# Side-chain replacements in a minibinder for phage tail assembly chaperone G

The target is phage tail assembly chaperone G from Clostridia, or possibly one domain of it.

Target sequence: MKIVVKNKEYDSGKLGRKKYKEYSEVREDLSDEGKSYTDADLDRMVKVIVTLFDNQFTEDDINEDFEVSDIIYNFLRFDIEIGEKLTEKLDKTNNLFMIGKK

Starting binder sequence: SEALRKLIRRLIFRLIEYAVVAAEEGNEDEAEAFKKAIKNLRTLLRHGVSLEAFKKFLKSVTDKKVLKVLVRSFLMFGNPELYEEFKDKAQ

Predicted starting complex, target first:
């Protein structure tokens, strides 16, 4: 995954178990289709973004450089990308297993 | 059942994510396809949820990307039975 912060591009590292745990807790709390995002929710999104990128930039860097809409957009984009990568691996494993059963 | 309603709410949120991201990236036709599916699932939630009605909805989805997102999400949300039933249609 990639992000531009203060005109510099960063790449996320491996999604290790510790990073995933922190991300998934926030995702679970914010995945209500009727939820309006509070300032506390935005703060949690910023913390997750910084964690996903191994603290290569700070929360202050995001809060200074990003509009609120950019914080939300990037959080949702990363949630999509993580879910797609996990589902892609599950899909490939399941397809190989089912071919072997036919 | 309550489990099926929870699955549908989780699917709606995932479709909202795709719709918002598509619109932000300028992919308006894609965003509209996801929005249509959201409306249909919300209608289903309002008018009584059954497995039969939900499967009828899945069979009615014509947009390939929308269907692929819905069906692959069954693996993510722990419903391999629905994934197996609809995976071929979602190719």

All structures and outcomes here are computed rather than measured, so real binding may differ.

## Design 1: Arg72→Lys and Leu75→His

Both replacements lie in the binder's fourth helix, where Arg72 rests against target Thr87 and Leu75 against target Leu90 and Asp91. Carrying both, the binder is predicted to bind far more weakly than the starting design, which is kept.

Lys72 still meets Thr87. His75 touches Leu90 and hydrogen-bonds to target Asp91 and Asn94, while binder Glu84 loses target Asn94 and Met98. A polar ring may suit this spot less well than leucine, but either replacement could be responsible.

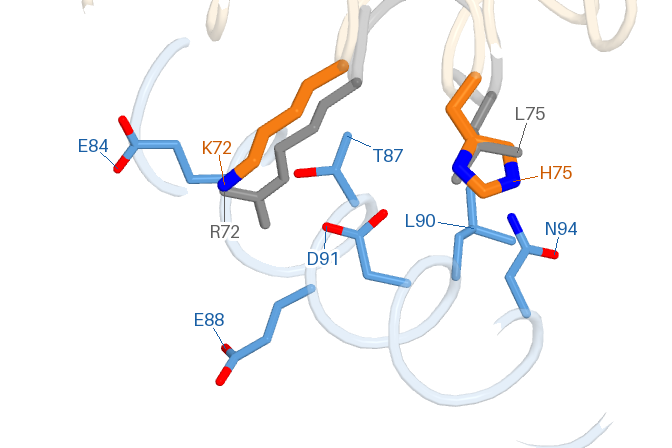
Arg72→Lys and Leu75→His near target Thr87, Leu90, Asp91 and Asn94, with old side chains gray, new ones orange and target residues blue. Here and below, any dashes link polar atoms that lie close in one sampled model; the text goes by what most predictions agree on, which may be fewer bonds.

## Design 2: Glu24→Tyr

Glu24, in the binder's first helix, lies against target Tyr73. In the Glu24→Tyr variant, predicted recognition of the target is better, making this the best design so far.

The tyrosine keeps Tyr73, reaches target Ser69 and Asp70, and hydrogen-bonds to Asp70. Its ring probably covers more surface, and its hydroxyl is a better partner for an aspartate than another acid would be.

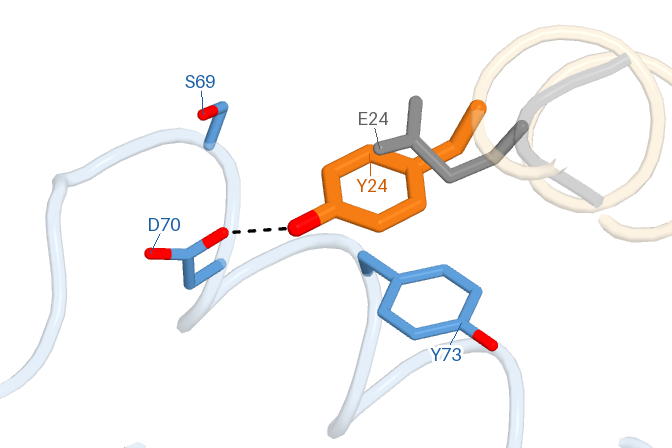
Glu24→Tyr beside target Ser69, Asp70 and Tyr73.

## Design 3: Glu17→Arg

Binder Glu17, also in the first helix, touches target Leu76, Asp79 and Ile80, which puts two negative charges close together. Computed affinity after Glu17→Arg is reduced relative to Design 2, and the replacement is dropped.

Arginine forms a salt bridge with Asp79 and a hydrogen bond to target Ser31, but no longer touches Leu76. A long, charged side chain may fit this partly hydrophobic site too poorly for the new bonds to compensate.

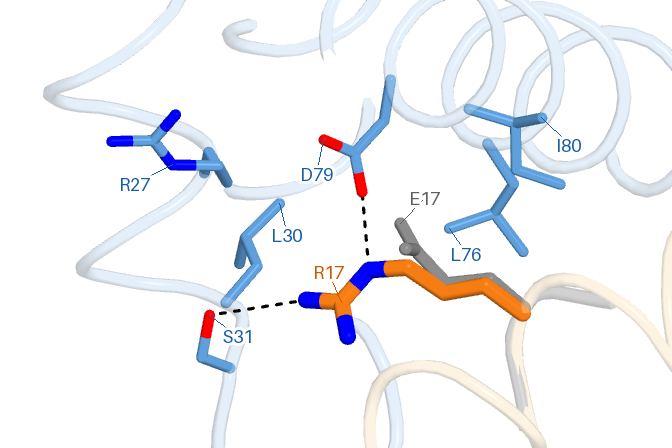
Glu17→Arg among target Ser31, Leu76, Asp79 and Ile80.

## Design 4: Met76→Arg

In the binder's fourth helix, Met76 covers target Gly83. Predicted affinity following Met76→Arg turns out lower, so Design 2 stands.

Arginine still covers Gly83 and gains a hydrogen bond to target Tyr23, but it also approaches target Arg27. Repulsion between the positive charges plausibly outweighs the added bond.

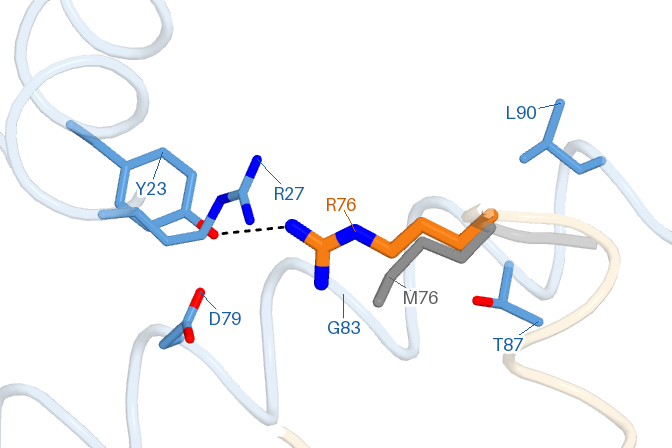
Met76→Arg near target Tyr23, Arg27 and Gly83.

## Design 5: Glu17→Ala

This design returns to binder Glu17, which sits against target Leu76 and Ile80 and close to the negative Asp79. The predicted binding outlook for Glu17→Ala is positive, and it joins Tyr24 in the best design so far.

Alanine keeps both hydrophobic contacts without crowding Asp79 with a like charge. Nearby, binder Phe13 gains contact with target Arg27 and Leu76, and binder Arg10 pairs with target Glu28. Taken with the arginine result, this suggests that the site prefers a small, neutral residue to a charge of either sign.

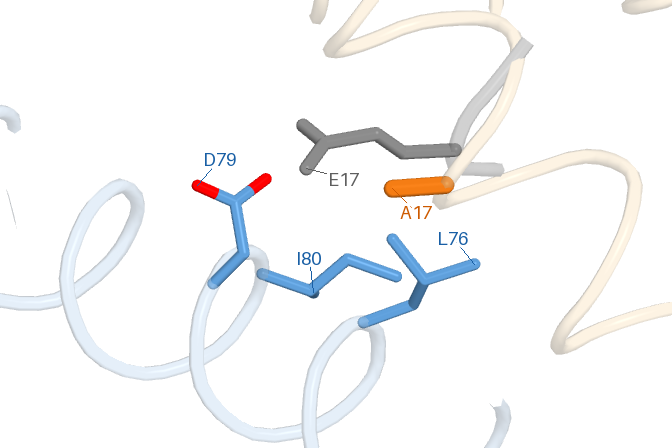
Glu17→Ala facing target Leu76, Asp79 and Ile80.

## Design 6: Arg9→Lys

Arg9, in the binder's first helix, only grazes target Ser31 and Glu33. With Arg9→Lys, the binder is expected to bind about as well as Design 5, which is kept.

Lysine just brushes Ser31. The position probably contributes too little for an exchange of positive residues to matter.

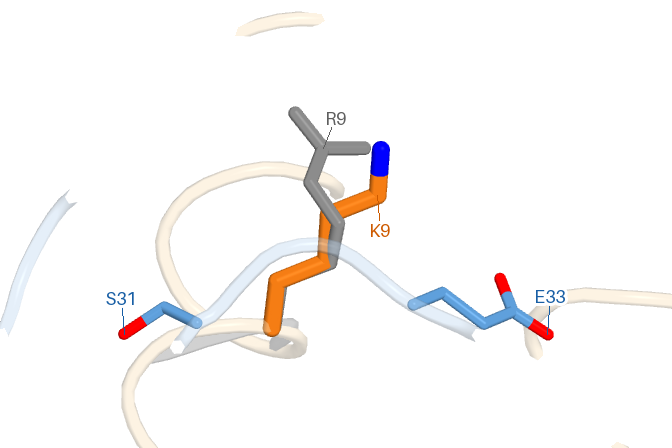
Arg9→Lys near target Ser31 and Glu33.

## Design 7: Arg10→Gln

Next along the helix, binder Arg10 lies against target Glu28 and forms a salt bridge with it. In the Arg10→Gln variant, modelled recognition is poorer than in Design 5, so arginine stays.

The salt bridge disappears, leaving a backbone hydrogen bond with target Arg27. A neutral amide apparently cannot replace the charge pairing.

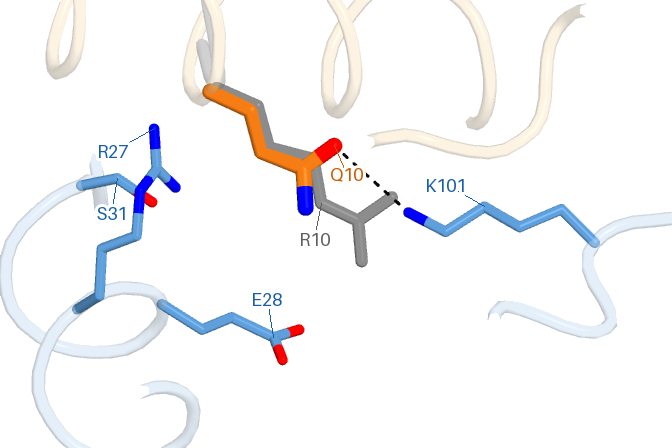
Arg10→Gln beside target Arg27 and Glu28.

## Design 8: Phe77→Leu

Phe77, in the binder's fourth helix, rests on target Arg27. Predicted affinity after Phe77→Leu is reduced, and Design 5 remains the best design so far.

Leucine makes no lasting contact with the target. Binder Phe13 also loses target Leu76, and binder Arg14 releases target Asp79. An aromatic face is a good partner for arginine, and this ring may also brace its neighbors in a way leucine cannot.

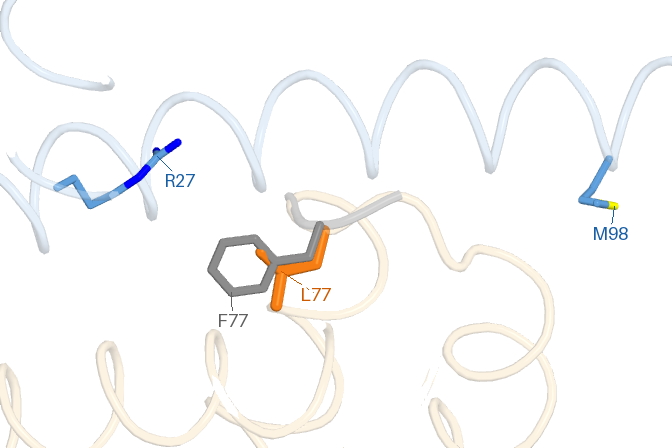
Phe77→Leu near target Arg27 and Met98.

## Design 9: Leu75→Asn and Glu81→Lys

Binder Leu75 touches target Leu90 and Asp91, whereas Glu81, in the fifth helix, has no stable contact with the target. Computed affinity following the pair turns out lower than for Design 5, and neither is kept.

Asn75 retains only Leu90, and Lys81 finds no partner. The smaller, polar residue at 75 is the more visible suspect, although the charge reversal at 81 could also contribute.

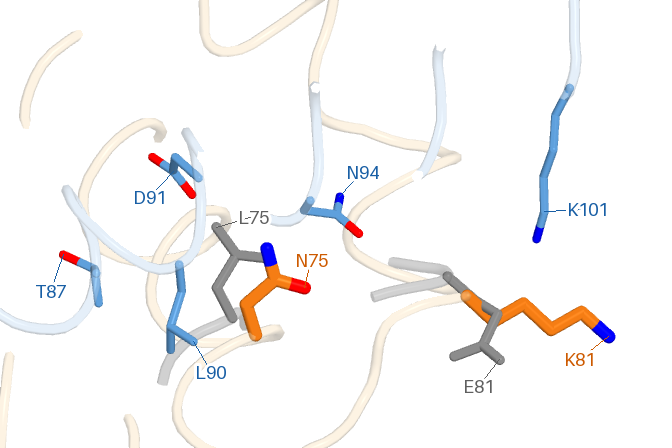
Leu75→Asn and Glu81→Lys, with target Leu90, Asp91 and Asn94.

## Design 10: Phe13→Tyr and Tyr18→Arg

In the binder's first helix, Phe13 nestles among target Arg27, Leu30, Ser31 and Leu76. Binder Tyr18 lies on target Ile80 and hydrogen-bonds to target Glu84. The predicted outlook for the pair is strongly negative relative to Design 5, and both are dropped.

Arg18 keeps Ile80 and forms a salt bridge with Glu84, but Tyr13 retains only Ser31. The lost packing at 13 offers an explanation, though this design alone cannot separate the replacements.

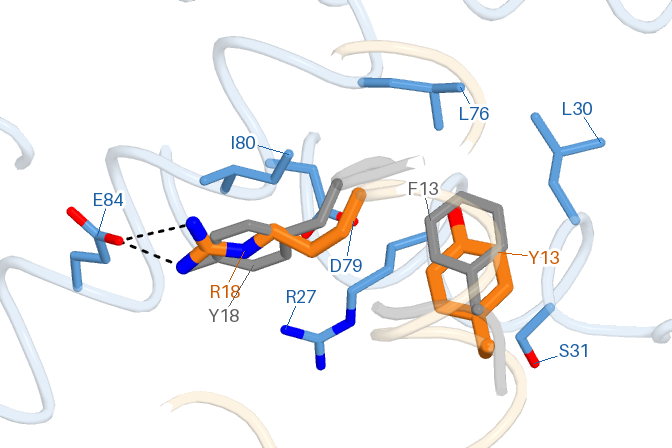
Phe13→Tyr and Tyr18→Arg with target Arg27, Leu30, Ser31, Leu76, Ile80 and Glu84.

## Design 11: Phe13→Tyr

Here only binder Phe13 changes, in its site between target Arg27, Leu30, Ser31 and Leu76. Carrying Phe13→Tyr, the binder is predicted to be weaker than Design 5, so phenylalanine stays.

Again tyrosine touches only Ser31, and the salt bridges of binder Arg10 and Arg14 break. The site probably cannot accommodate the added hydroxyl. The larger drop in Design 10 suggests that Tyr18→Arg adds a cost there, despite its salt bridge.

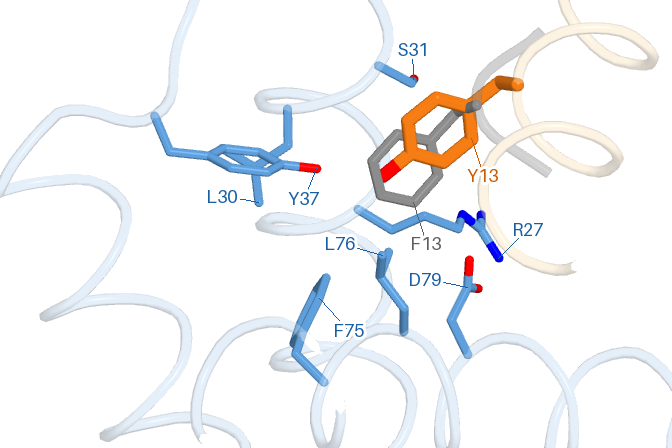
Phe13→Tyr among target Arg27, Leu30, Ser31 and Leu76.

## Design 12: Arg14→Gln and Phe77→Ala

Arg14, in the binder's first helix, forms a salt bridge with target Asp79 and hydrogen-bonds to its backbone. Binder Phe77 lies on target Arg27. In this variant, predicted recognition is much poorer than in Design 5, which is kept.

Neither new residue holds a contact, and the binder shifts on the target. Binder Phe13, Arg72 and Met76 lose target Leu76, Asp91 and Gly83, respectively. Removing the ring at 77 may unsettle the interface, as with leucine, but the share due to Gln14 is unknown.

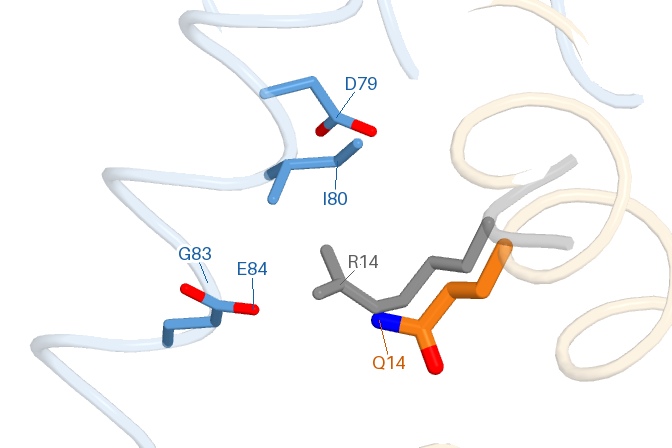
Arg14→Gln near target Asp79, Ile80 and Glu84.

## Design 13: Leu75→Phe

Binder Leu75, against target Leu90 and Asp91, is now replaced on its own. Modelled affinity after Leu75→Phe is reduced, and Design 5 stands.

The ring touches Leu90 but loses Asp91. Hydrophobicity alone therefore seems insufficient. Together with the histidine and asparagine designs, this points to a preference for leucine's size and shape.

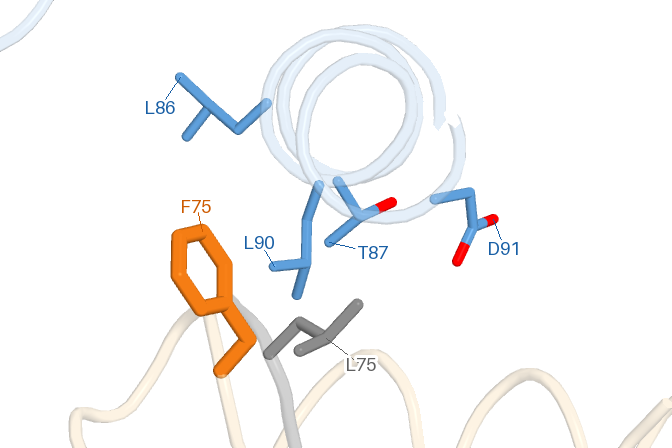
Leu75→Phe beside target Leu90 and Asp91.

## Design 14: Arg14→Lys

Binder Arg14 engages both the side chain and the backbone of target Asp79. Predicted affinity following Arg14→Lys turns out about the same as for Design 5, so arginine is retained.

Lysine reproduces both the salt bridge and the hydrogen bond. Arginine's particular shape appears unnecessary here.

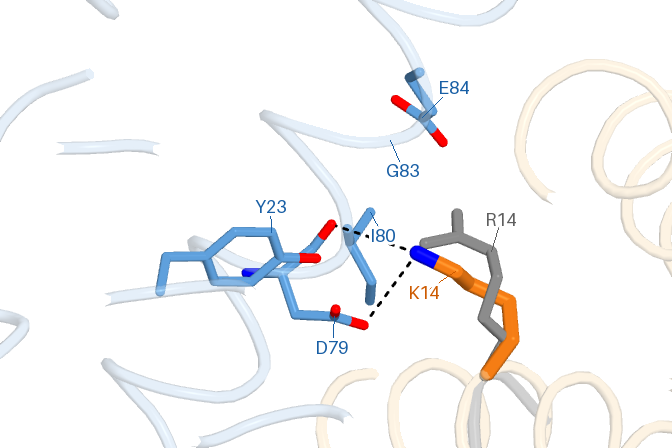
Arg14→Lys near target Asp79 and Ile80.

## Design 15: Ile12→Arg and Ile16→His

Both positions lie in the binder's first helix. Ile12 has no persistent target contact, and Ile16 only skims target Tyr37. The computed outlook for the pair is positive relative to Design 5, and both enter the best design so far.

Arg12 hydrogen-bonds to the backbone of target Ser31. His16 hydrogen-bonds to Tyr37 and lies against both it and target Leu76. Histidine may suit this loop edge because it offers a flat ring and polar atoms together, although either replacement could explain the gain.

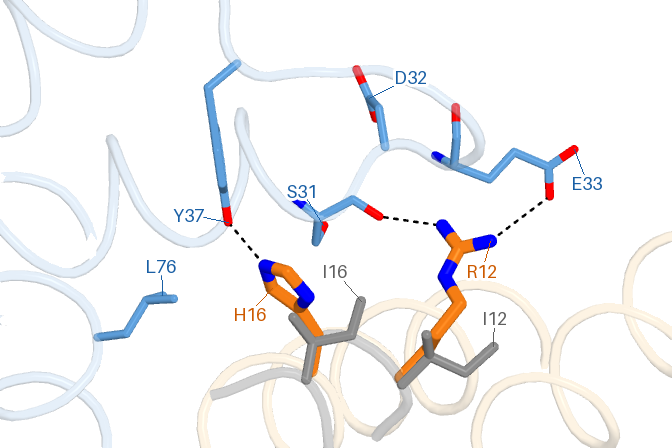
Ile12→Arg and Ile16→His near target Ser31, Tyr37 and Leu76.

## Design 16: Arg14→Phe and Tyr18→Gln

Binder Arg14 pairs with target Asp79, while binder Tyr18 covers target Ile80 and hydrogen-bonds to target Glu84. Carrying both replacements, the binder is expected to be far weaker than Design 15, which is kept.

Phe14 lies against Asp79 and Ile80, and Gln18 touches only Ile80. The polar bonds at both positions are gone. Placing a nonpolar ring against an acid and removing the tyrosine are both plausible costs.

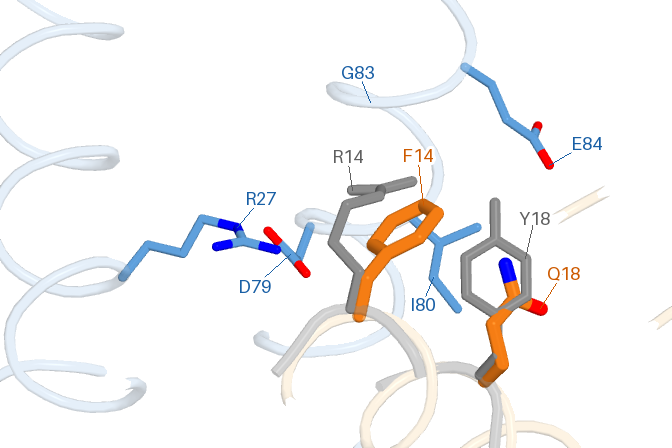
Arg14→Phe and Tyr18→Gln near target Asp79, Ile80 and Glu84.

## Design 17: Glu25→Lys and Phe77→Ile

Glu25, in the binder's first helix, touches and hydrogen-bonds to target Tyr73, and binder Phe77 rests on target Arg27. In this variant, predicted recognition is poorer than in Design 15, and neither replacement is kept.

Lys25 scarcely reaches Tyr73, Ile77 loses Arg27, and binder Arg14 lets go of target Asp79. The pattern resembles Phe77→Leu, so the missing ring probably contributes, while the effect of Lys25 remains unresolved.

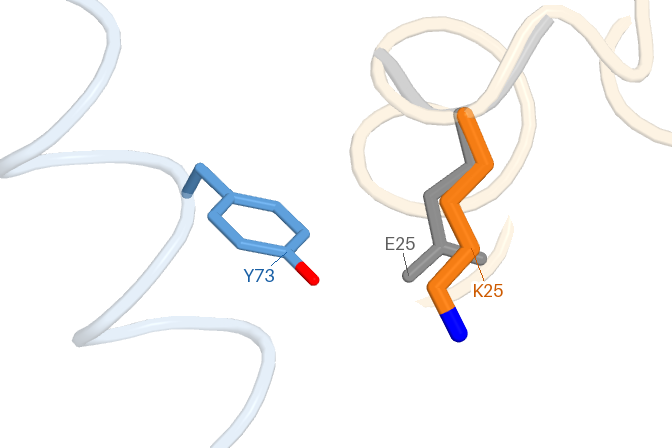
Glu25→Lys beside target Tyr73.

## Design 18: Arg12→Ala

Binder Arg12 hydrogen-bonds to the backbone of target Ser31. Computed affinity after Arg12→Ala is essentially unchanged, and Design 15 remains the best design so far.

Alanine makes no lasting contact, so that hydrogen bond seems dispensable. This points to His16 as the main source of the gain in Design 15.

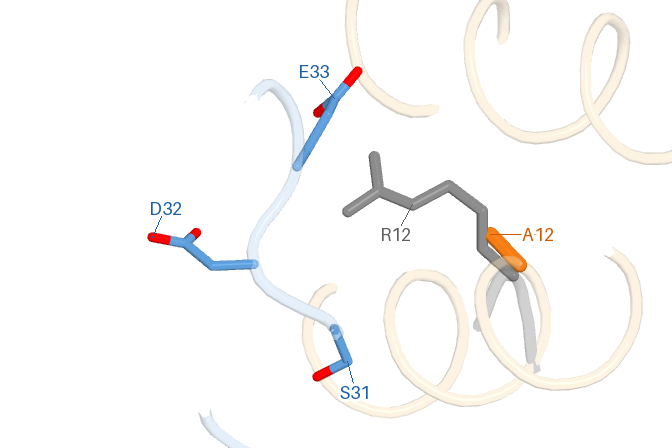
Arg12→Ala near target Ser31, Asp32 and Glu33.

## Design 19: Arg9→Lys and Arg14→Ser

Binder Arg9 lightly touches target Ser31, and binder Arg14 holds target Asp79. Predicted affinity following the pair turns out about the same as for Design 15, which is kept.

Lys9 forms a salt bridge with target Asp32, and Ser14 hydrogen-bonds to target Arg27. These may offset the lost bonds to Asp79, or those bonds may matter little. Either way, a positive charge at 14 seems not to be essential, so its loss need not explain Designs 12 and 16.

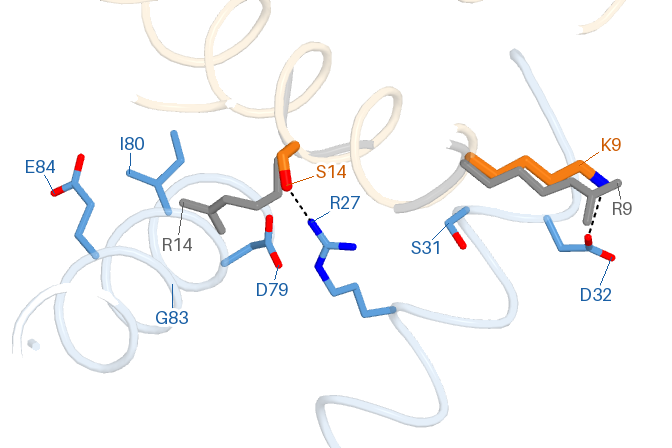
Arg9→Lys and Arg14→Ser with target Arg27, Ser31, Asp32 and Asp79.

## The best design overall

Design 15 combines Ile12→Arg, Ile16→His, Glu17→Ala and Glu24→Tyr. It is predicted to bind far better than the starting design, and its interface is modelled with confidence.

Final binder sequence: SEALRKLIRRLRFRLHAYAVVAAYEGNEDEAEAFKKAIKNLRTLLRHGVSLEAFKKFLKSVTDKKVLKVLVRSFLMFGNPELYEEFKDKAQ

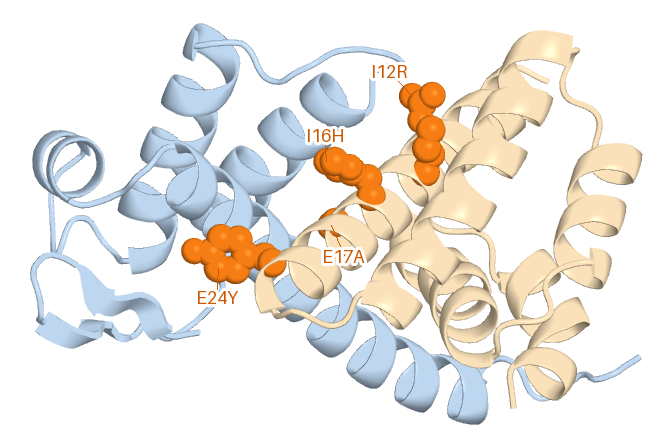
The final complex, with the target pale blue, the binder pale orange and side chains that differ from the start as orange spheres.

## What this target wants from a binder

The predictions favor a first helix that fits closely along target Leu76 and Ile80. On the binder, this means phenylalanine at 13, a small neutral residue at 17, and histidine at 16 to reach target Tyr37. Binder Val20 and Val21 extend this hydrophobic surface, though neither is varied here.

Around that core, the predictions favor a positive residue at binder position 10 for target Glu28 and tyrosine at 24 for target Asp70 and Tyr73. Binder Tyr18 and Glu25 look worth keeping, although they change only in pairs. In the fourth helix, the preferred residues are Leu75 against target Leu90, an uncharged Met76 over target Gly83, and an aromatic Phe77 against target Arg27. Binder positions 9 and 12 appear tolerant, and 14 accepts lysine or, alongside Lys9, serine.

The modelled results argue against a hydroxyl on the ring at 13, a long charged residue at 17, a positive charge at 76, polar or bulkier residues at 75, and loss of the ring at 77. On this target, a new hydrogen bond or salt bridge is seldom predicted to repay the loss of well-fitted packing.